The target is a LysR-family transcriptional regulator from Vibrionaceae.

Target sequence, possibly one domain of the protein: MDKFDCLNVFIRTAQLGSFTATANALNLTQSAVSKKIAWLEQQVGFALFHRNSRKIALTPQGDEYAKHCEQVLTDMHTIETRLRGDRLTCEVSCDCLCPV

Starting nanobody, numbered sequentially from its first residue: QVQLVESGGGLVQAGDSLRLSCAASGRTSSLAAMAWFRQAPGKEREFVAAINWSDGSTYYADSVRGRFTISKDNAKNTVNLRMNSLKSEDTAIYYCAAQLESYYNYYRLDDMYDYWGQGTQVTVSS

Predicted complex (target, then binder):
């Protein structure tokens, strides 16, 4: 298991609110999505989704982790783009504000 | 790959009982749960009942609690739904669904089931 891969799977699932939608977007099965998120929970030592619920539900720790990790991945993309020399400055366009 | 085959549907009268069965075949060693969903004409598919394959825990929609019983036969990889006191609003296509290995108990969400049967029609006349 690769932690960055599992983190991306978790963040996408938190954003979409659906294991099937995440699976489709990433060409995975929903069982594989479930395994990657559960592995990430074991690595970080806290639950990200409630294990038992009528609806898909982030734990309070999962909600906070998703927000922080989304920012971390954005910051990594930003620095990689700047160092690659693709942009004159981040403030020239919406790339730093609107990663689509 | 897992194949699911439902059986036992038909036309019955209100107040009657009916038993549905679903047999799972193929790569079933990782089976985590099986469930029944139903879809009436013009409505969204809705959860009916589920059973955890490991510990046998059962879960029911509020609309069927006390009337329907889900059970399993591990030797045959078969799940059954005994439907008692049937009502006209129980009329629907009933689908068997299976979840392989999972770490989340979202049994009521069709989003969590990888494999689906073709469905069997249950019609309850008044």
């Amino acid at each position: 298991m690769d932690k960055f891969d599992c983190l991306n799977v978790f963040i996408r699932t938190a954003q979409l609110g659906s294991f099937t939608a995440t699976a489709n977007a990433l060409n995975l099965t929903q069982s594989a999505v479930s395994k990657k998120i559960a592995w990430l929970e074991q690595q970080v030592g806290f639950a990200l989704f409630h294990r038992n619920s009528r609806k898909i539900a982030l734990t309070p720790q999962g909600d906070e982790y998703a927000k922080h990790c989304e920012q971390v991945l954005t910051d990594m993309h930003t620095i990689e783009t700047r160092l690659r020399g693709d942009r004159l400055t981040c403030e020239v366009s919406c790339d730093c504000l609107c990663p689509v | 790959q897992v194949q699911l085959v439902e059986s036992g549907g038909g036309l019955v009268q209100a107040g009657d009982s009916l038993r549905l069965s679903c047999a799972a075949s193929g790569r079933t060693s990782s089976l985590a749960a099986m469930a029944w969903f139903r879809q009436a004409p013009g409505k969204e598919r809705e959860f009916v009942a589920a059973i955890n394959w490991s510990d046998g825990s059962t879960y029911y929609a509020d609309s069927v609690r006390g009337r329907f019983t889900i059970s399993k036969d591990n030797a045959k990889n078969t799940v059954n739904l005994r439907m008692n006191s049937l009502k006209s609003e129980d009329t629907a296509i009933y689908y068997c669904a299976a979840q392989l290995e999972s770490y989340y108990n979202y049994y009521r969400l069709d989003d969590m089931y990888d494999y689906w049967g073709q469905g069997t029609q249950v019609t309850v006349s008044s």

Every structure and every binding outcome described here is computed by a structure prediction model, not measured in a laboratory.

## Y103W and Y106G

What happens when two tyrosines in CDR3 change at once, one to a larger aromatic (Y103W) and the other to no side chain at all (Y106G)? The double mutant ranks far worse than the starting nanobody, which stays the parent. In that parent, Tyr103 packs against the target's Lys35 and Ala38, and its backbone hydrogen-bonds to Arg51. Tyr106 lies against Phe19, His50, Ser53, Lys55 and Ile56 of the target, and its side chain hydrogen-bonds to the backbone of His50. The model finds no reliable pose for the mutant. Glycine can replace none of Tyr106's side-chain contacts, which probably hurts, but the pair cannot be separated here.

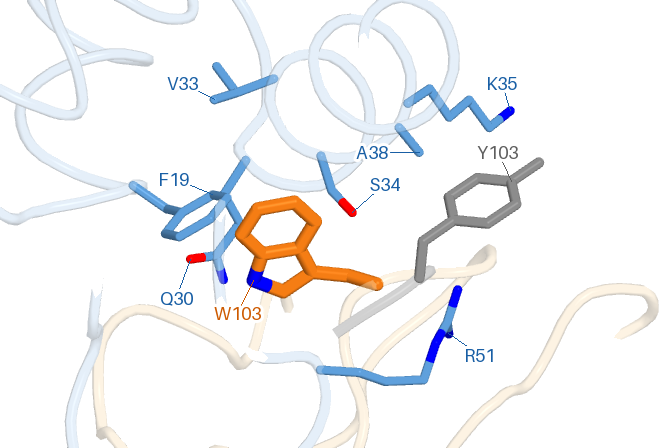
Close-up of Y103W laid onto the parent's pose, with the old side chain gray, the new one orange and target residues including Lys35, Ala38 and Arg51 blue. Dashes in these pictures mark polar contacts in a single prediction; the description keeps to bonds found in a majority of the models.

## D111G

Can CDR3 give up the acidic side chain at position 111 through D111G alone? In silico, this mutant underperforms the parent by a wide margin, so the parent is unchanged. Asp111 hydrogen-bonds to the target's Ser18 and Thr20, reaches the backbone of Phe19 and Thr20, and also uses its own backbone to bond Thr20. Glycine keeps a backbone but has no carboxylate, so the side-chain bonds must go. That loss is a likely reason the predicted pose becomes unreliable.

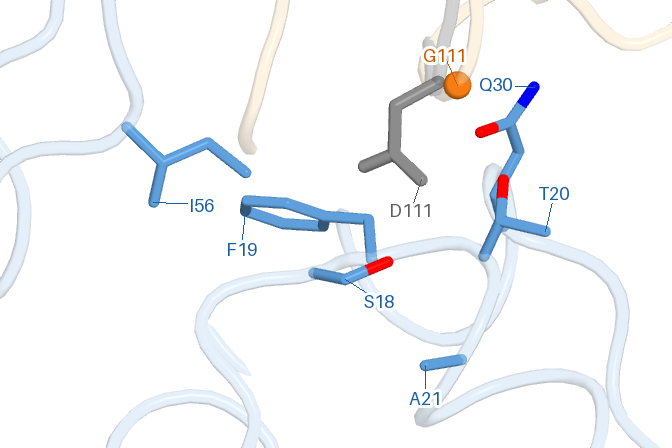
Close-up of D111G laid onto the parent's pose, with the target's Ser18, Phe19 and Thr20 among the residues drawn.

## R108A

What if a long, positively charged CDR3 side chain is cut back to a methyl group by R108A? The mutant ranks far worse, and the parent stays in place. Arg108 packs on the target's Arg54 even though the two carry like charges. Removing a repulsion might be expected to help, yet no dependable pose emerges. The parent's contacts do not explain why; perhaps the packing matters more than the charge in this setting.

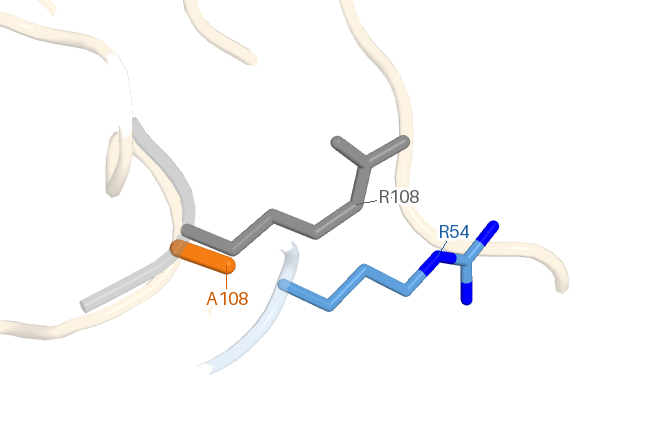
Close-up of R108A laid onto the parent's pose, beside the target's Arg54.

## Y103F and Y106N

Do the same two tyrosines tolerate gentler changes, with Y103F removing only a hydroxyl and Y106N leaving a small polar side chain? The answer is again a far worse rank, and the parent carries on. Tyr103 still has its packing on the target's Lys35 and Ala38 to lose, and Tyr106 its broad contact from Phe19 to Ile56 and its bond to the His50 backbone. Asparagine is polar but much smaller than tyrosine, so it probably cannot cover the same surface. The mutant has no trustworthy pose, and the two mutations share the blame.

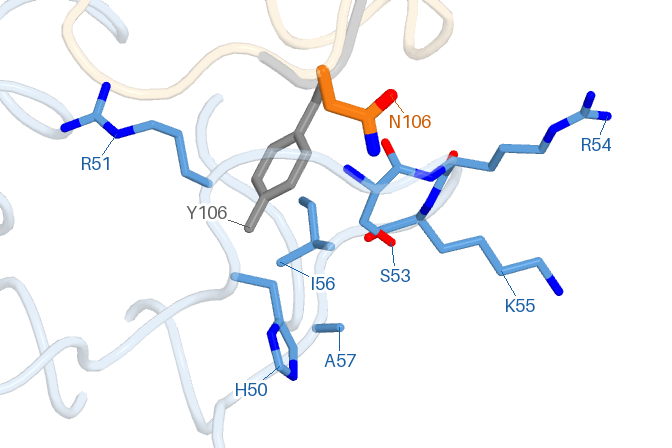
Close-up of Y106N laid onto the parent's pose, with the target's His50, Ser53, Lys55 and Ile56 among the residues drawn.

## A32S, R108A and L109D

How does R108A fare in company, with A32S in CDR1 and L109D beside it in CDR3? This triple mutant ranks better and becomes the new parent. Residue 32 has no steady contact with the target before or after. Ala108 now exchanges backbone hydrogen bonds with the target's Arg54 and packs on Arg54 and Lys55, while Asp109 keeps contact with Lys55 but leaves Ile56. Asn105 and Tyr107 gain backbone bonds with Ser53, although Glu101 loses its salt bridge with Lys35. An acidic residue near Lys55 is plausibly favorable, but the gain belongs to the three mutations together.

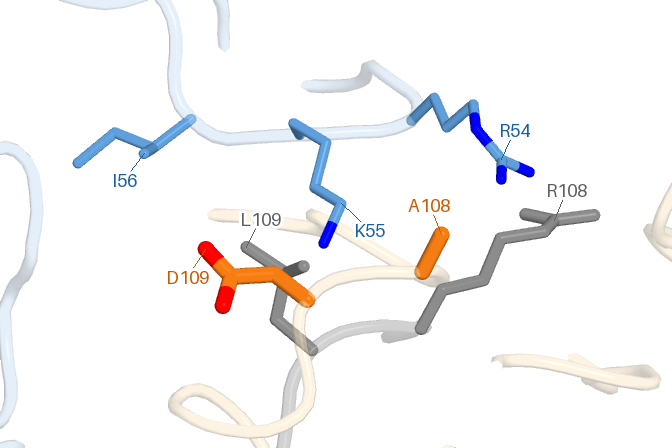
Close-up of R108A and L109D, with the target's Arg54, Lys55 and Ile56.

## Y106Q and Y107E

Could two neighboring CDR3 tyrosines become polar or charged, as Y106Q and Y107E? The mutant falls far behind the parent, which is kept. Tyr106 packs on the target's Phe19, Ser53, Lys55 and Ile56 and bonds to the His50 backbone; Tyr107 pairs with Ser53 through its backbone and packs on Ser53 and Arg54. The model cannot place the mutant with confidence. Losing two aromatic rings from this surface is a reasonable explanation, though the pair does not show which loss weighs more.

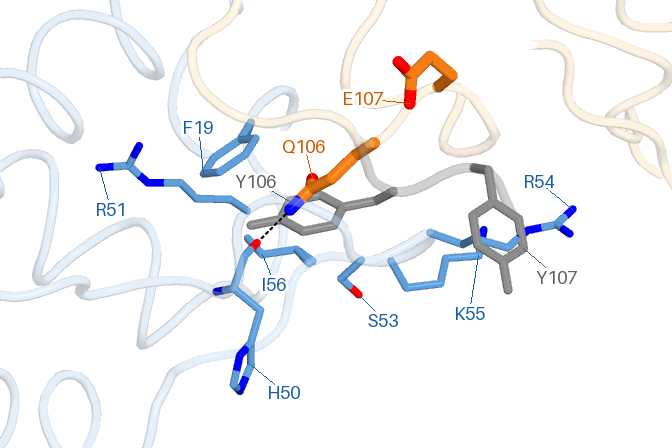
Close-up of Y106Q and Y107E, with the target's Phe19, His50, Ser53 and Arg54 among the residues drawn.

## Y107T and A108Q

What if Tyr107 shrinks and Ala108 grows, through Y107T and A108Q? The outcome is a far worse rank, with no change of parent. The backbone bonds to the target's Ser53 and Arg54 survive, but Thr107 loses the tyrosine's packing on both residues, and Gln108 loses contact with Lys55. Asp111 gains hydrogen bonds to the backbone of Phe19 and Thr20, which do not rescue the mutant. The smaller Thr107 offers less surface for packing, a likely part of the cost, but the contacts alone hardly account for so large a drop.

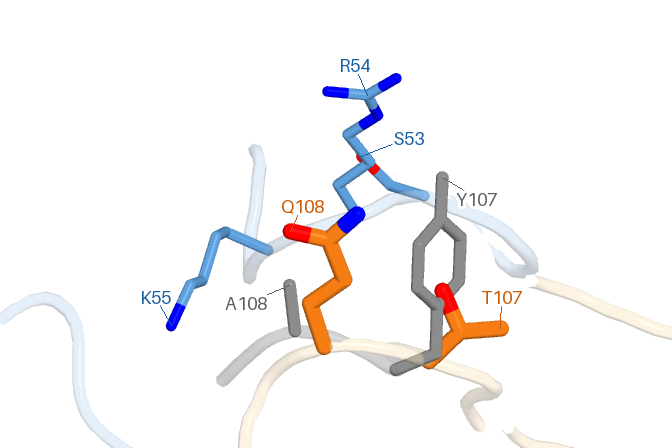
Close-up of Y107T and A108Q, with the target's Ser53, Arg54 and Lys55.

## D109W

Will position 109 in CDR3 accept a bulky aromatic in place of its small acid, as D109W? On its own, this mutation ranks far worse, and the parent holds. Asp109 packs on the target's Lys55. Tryptophan is much larger and has no negative charge to offer that lysine, and the model no longer gives a reliable pose. Size is the likelier problem, since the starting nanobody has uncharged leucine here.

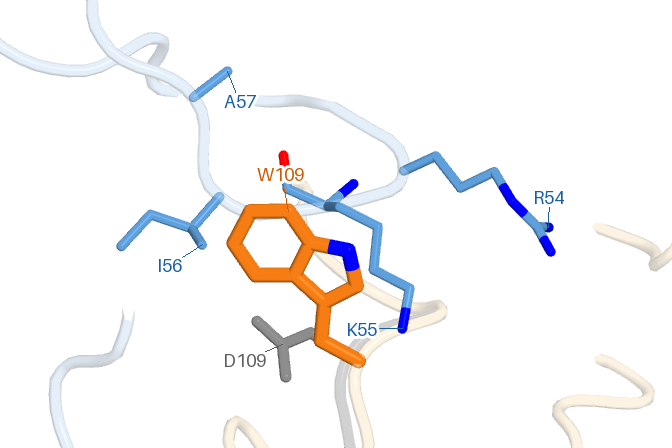
Close-up of D109W laid onto the parent's pose, with the target's Arg54, Lys55, Ile56 and Ala57.

## N105D, A108E and D111F

Can CDR3 take two new acids and lose an old one, in the combination N105D, A108E and D111F? This mutant underperforms badly in silico, leaving the parent as it was. Asn105 shares backbone bonds with the target's Arg51 and Ser53 and hydrogen-bonds to Asn52. Ala108 pairs with Arg54, and Asp111 bonds to Ser18 while packing on Thr20. Phenylalanine cannot replace Asp111's side-chain hydrogen bond, which may contribute. With three changes and no dependable pose, no single one can be held responsible.

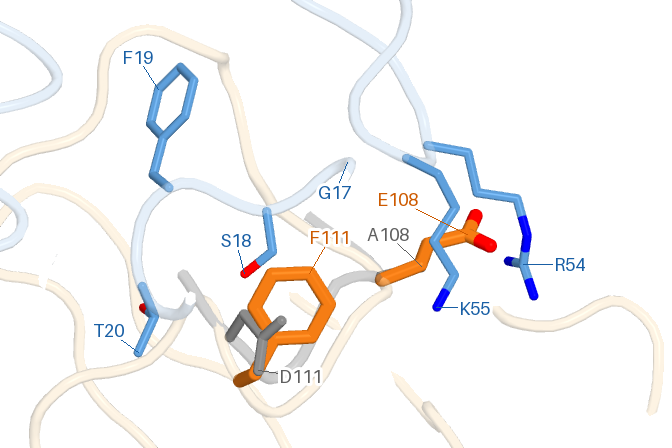
Close-up of A108E and D111F laid onto the parent's pose, with the target's Ser18, Thr20, Arg54 and Lys55 among the residues drawn.

## Y106S

What does position 106 show when it changes alone, from tyrosine to small, polar serine in Y106S? The single mutant ranks far worse, and the parent remains. Here the effect is isolated: Tyr106's packing on the target's Phe19, Ser53, Lys55 and Ile56, along with its bond to the His50 backbone, is what stands to be lost. Serine retains a hydroxyl but not the ring, so the missing aromatic surface is a likely reason the pose is no longer reliable.

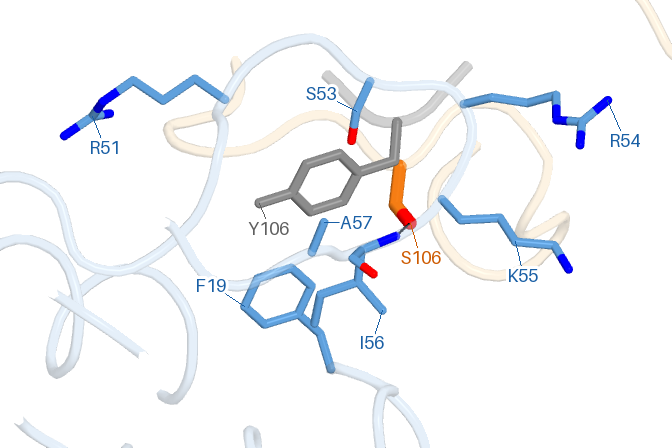
Close-up of Y106S, with the target's Phe19, Ser53, Lys55 and Ile56 among the residues drawn.

## Y106F and Y107S

Suppose the ring at 106 stays but its hydroxyl goes, while the next tyrosine shrinks: Y106F with Y107S. Is that enough? The mutant ranks worse, though not by the large margin seen with Y106S, and the parent is retained. Phe106 still packs on the target's Phe19, Lys55 and Ile56 but loses Ser53 and the bond to the His50 backbone. Ser107 keeps its backbone pairing with Ser53 and adds Arg54, but loses the tyrosine's packing. Asp62 even gains a salt bridge with Arg54. The missing hydroxyl at 106 probably costs something, but Y107S may share the effect.

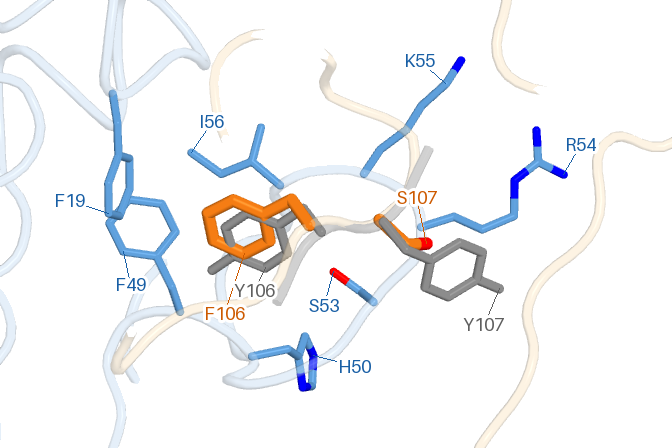
Close-up of Y106F and Y107S, with the target's Phe19, His50, Ser53 and Arg54 among the residues drawn.

## D109S

Does position 109 need its negative charge, or will a small neutral residue do, as in D109S? The mutant ranks about level with the parent, which stays. Asp109's packing on the target's Lys55 gives way to only light contact with Arg54, Lys55 and Ile56. Elsewhere, Glu101 forms a salt bridge with Lys35, the Tyr103 backbone bonds to Ser34 and Met112 packs on Gln30. These gains may offset the weaker contact at 109.

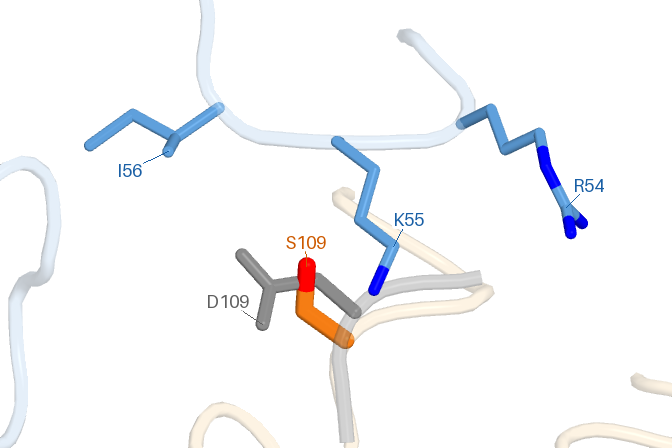
Close-up of D109S, with the target's Arg54, Lys55 and Ile56.

## L100D and D111G

What becomes of D111G when L100D, also in CDR3, accompanies it? The double mutant outperforms the parent in silico and takes its place. Leu100 has no steady target contact, whereas the backbone of Asp100 bonds to the target's Gln30. Gly111 gives up the aspartate's side-chain bond to Ser18 but pairs with Thr20 through its backbone. Glu101 and Ser102 add hydrogen bonds to Gln30, Ser31 and Ser34. These new bonds plausibly compensate for the lost carboxylate, and the credit stays with the pair.

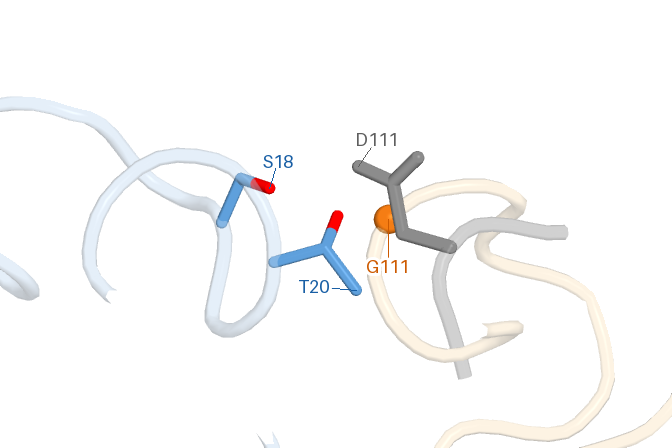
Close-up of D111G, with the target's Ser18 and Thr20.

## Q99K

Can a mutation at the edge of CDR3, Q99K, matter if its side chain hardly meets the target? It ranks better and is carried forward as the new parent. Gln99 only grazes the target's Gln30, and Lys99 has no steady contact at all. Further away, Phe47 now packs on Arg54, and Tyr59 on Ser53 and Arg54, while the newly formed bonds from Glu101 and Ser102 disappear. The mutation is isolated, so the gain is its own, but its direct contacts do not explain it.

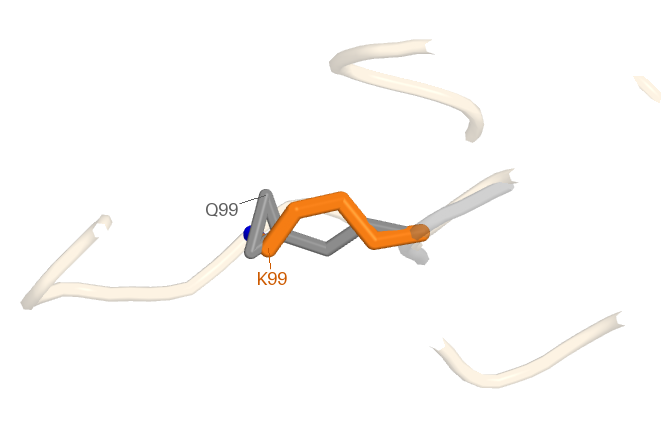
Close-up of Q99K with the old binder laid onto the new pose, where no target residue lies close enough to be drawn.

## D109S again

Does D109S behave the same way now that the parent has changed around it? This time it ranks far worse, and the parent stands. Asp109 no longer packs on the target's Lys55; it lightly touches Ser18 and Thr20 instead. Ser109 has no steady contact, and Tyr59 loses its packing on Ser53. Such small differences do not account for the size of the drop. What they do show is that a mutation's effect depends on its surroundings.

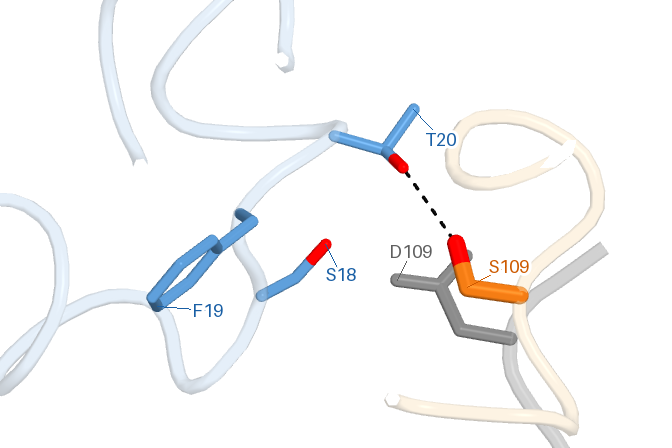
Close-up of D109S in the newer parent, with the target's Ser18, Phe19 and Thr20.

## Y103F and A108R

Can arginine return to position 108 through A108R, alongside Y103F? The mutant ranks far below the parent, which is kept. Tyr103 packs on the target's Ala38 and Arg51 and bonds to Arg51 through its backbone, while Ala108 pairs with Arg54 and packs on it. No confident placement survives the two changes. Arg108 would bring a positive charge close to Arg54, a possible penalty, although the starting nanobody carries that same arrangement.

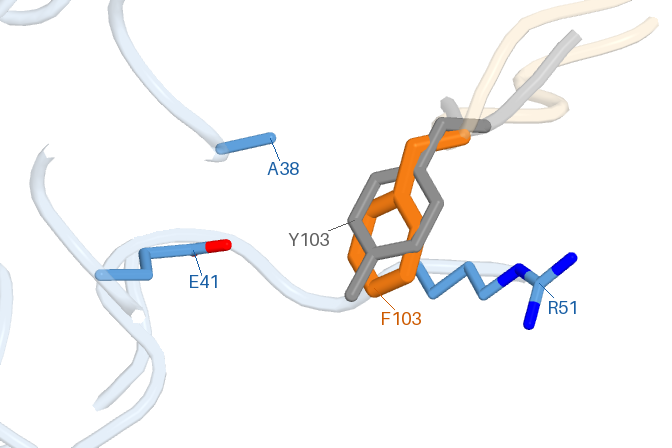
Close-up of Y103F, with the target's Ala38, Glu41 and Arg51.

## K99L, N105Y and G111L

How does CDR3 respond to three larger or greasier residues: K99L, N105Y and G111L? The triple mutant is far worse in rank, so the parent does not change. Tyr105 keeps the backbone pairing with the target's Arg51 and Ser53 but loses the asparagine's hydrogen bond to Asn52. Leu111 bonds to Thr20 through its backbone, and Leu99 makes no steady contact. Tyr103 and Tyr107 gain packing, while Phe47 and Tyr59 lose theirs. The lost bond to Asn52 may matter, but the three mutations cannot be told apart.

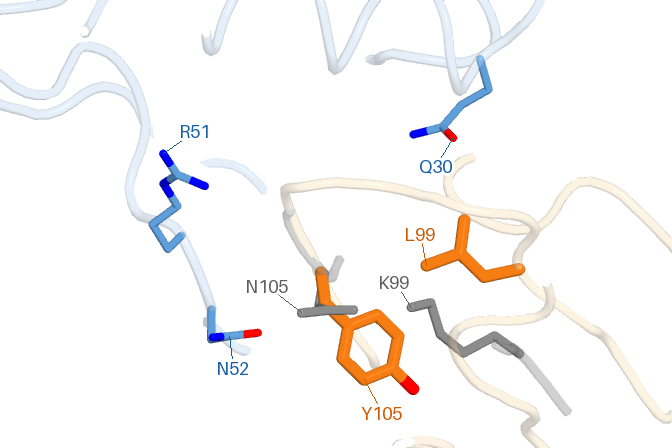
Close-up of K99L and N105Y, with the target's Gln30, Arg51 and Asn52.

## Y104W and G111E

Is a larger aromatic welcome at position 104 in CDR3, when Y104W comes with G111E? The mutant underperforms by a large margin in silico, and the parent persists. Tyr104 packs on the target's Phe19, Ser34, Ile37, Ala38, Glu41, Phe49 and Arg51, and hydrogen-bonds to Glu41 and the backbone of Ala38. Trp104 keeps much of that packing but trades both bonds for one to Ser34. Glu111 gains bonds to Ser18 and Thr20, yet Phe47 and Tyr59 lose their packing. Losing the tyrosine's hydroxyl is a likely cost, though G111E may contribute.

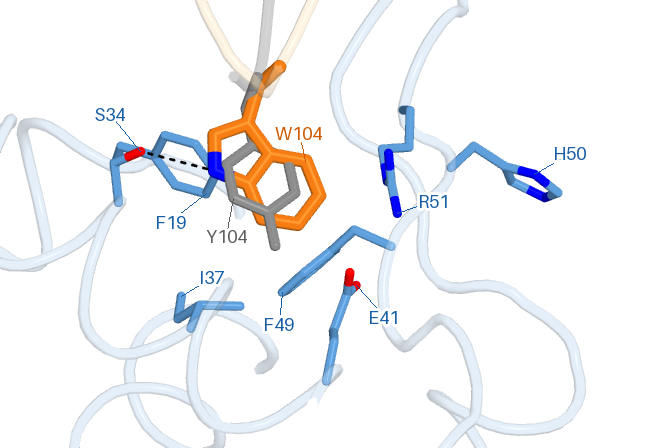
Close-up of Y104W, with the target's Phe19, Ser34, Ile37 and Glu41 among the residues drawn.

## Y104V and D109Y

What if position 104 loses its ring altogether, as Y104V, while D109Y adds one nearby? The double mutant ranks far worse, and the parent stays. Valine is too small to cover the broad surface Tyr104 meets, and it cannot form the hydrogen bonds to the target's Glu41 and Ala38 backbone. Asp109, by contrast, only brushes Ser18 and Thr20. The model offers no reliable pose; the loss at 104 is a plausible cause, but D109Y is not excluded.

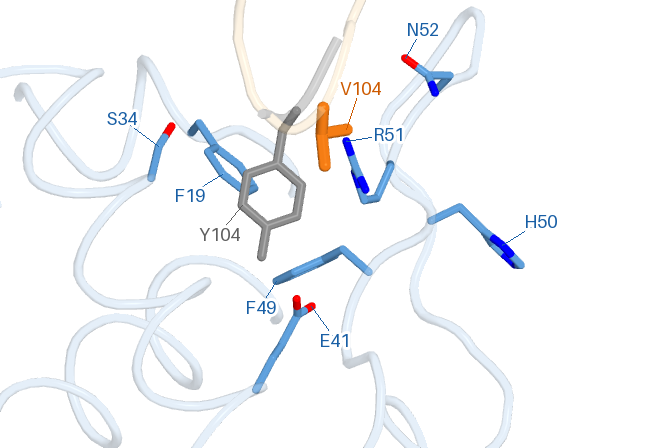
Close-up of Y104V laid onto the parent's pose, with the target's Phe19, Ser34, Glu41 and Phe49 among the residues drawn.

## What the predictions favor

The best design overall is the parent left standing, which carries A32S, Q99K, L100D, R108A, L109D and D111G. It ranks far better than the starting nanobody, with a confidently predicted interface.

Final nanobody sequence: QVQLVESGGGLVQAGDSLRLSCAASGRTSSLSAMAWFRQAPGKEREFVAAINWSDGSTYYADSVRGRFTISKDNAKNTVNLRMNSLKSEDTAIYYCAAKDESYYNYYADDGMYDYWGQGTQVTVSS

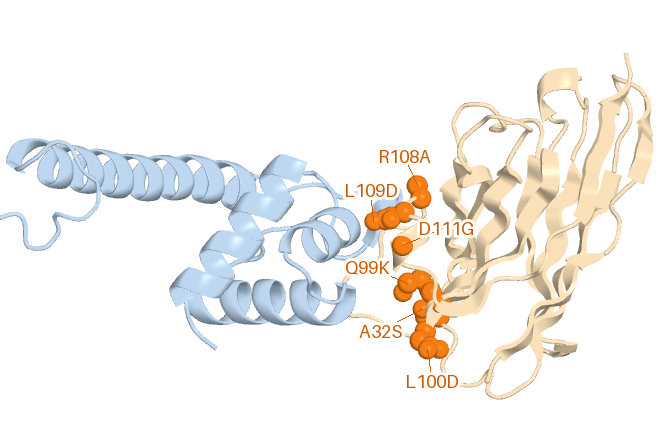
The whole final complex, with the target pale blue, the nanobody pale orange and the side chains that differ from the start shown as orange spheres.

The predictions favor a CDR3 that combines tyrosine side chains with backbone pairing along the target's Arg51 to Arg54. Position 106 gives the clearest lesson: keep tyrosine, because serine alone is far worse, and glycine, asparagine, glutamine and phenylalanine also lose in company. Position 104 appears to want an aromatic ring with a hydroxyl, facing the target's Phe19 and Glu41, though both replacements come with other mutations. Tyr103 and Asn105 are also best left alone, with the same caution.

Around the target's Arg54, small Ala108 suits the final design, while Asp62 supplies an opposite charge and Phe47 and Tyr59 add packing. Larger residues at 108 lose, but always in combination, and R108A itself fails when made alone in the starting nanobody. At 109, the predictions favor aspartate and speak against tryptophan; serine is neutral in one parent and harmful in a later one. Gly111 works together with Asp100 but not alone in the starting nanobody, and Lys99 helps for reasons its contacts do not reveal.

What to avoid, then, is trimming the tyrosines, putting bulk at 109, or assuming that a mutation keeps its effect when its neighbors change.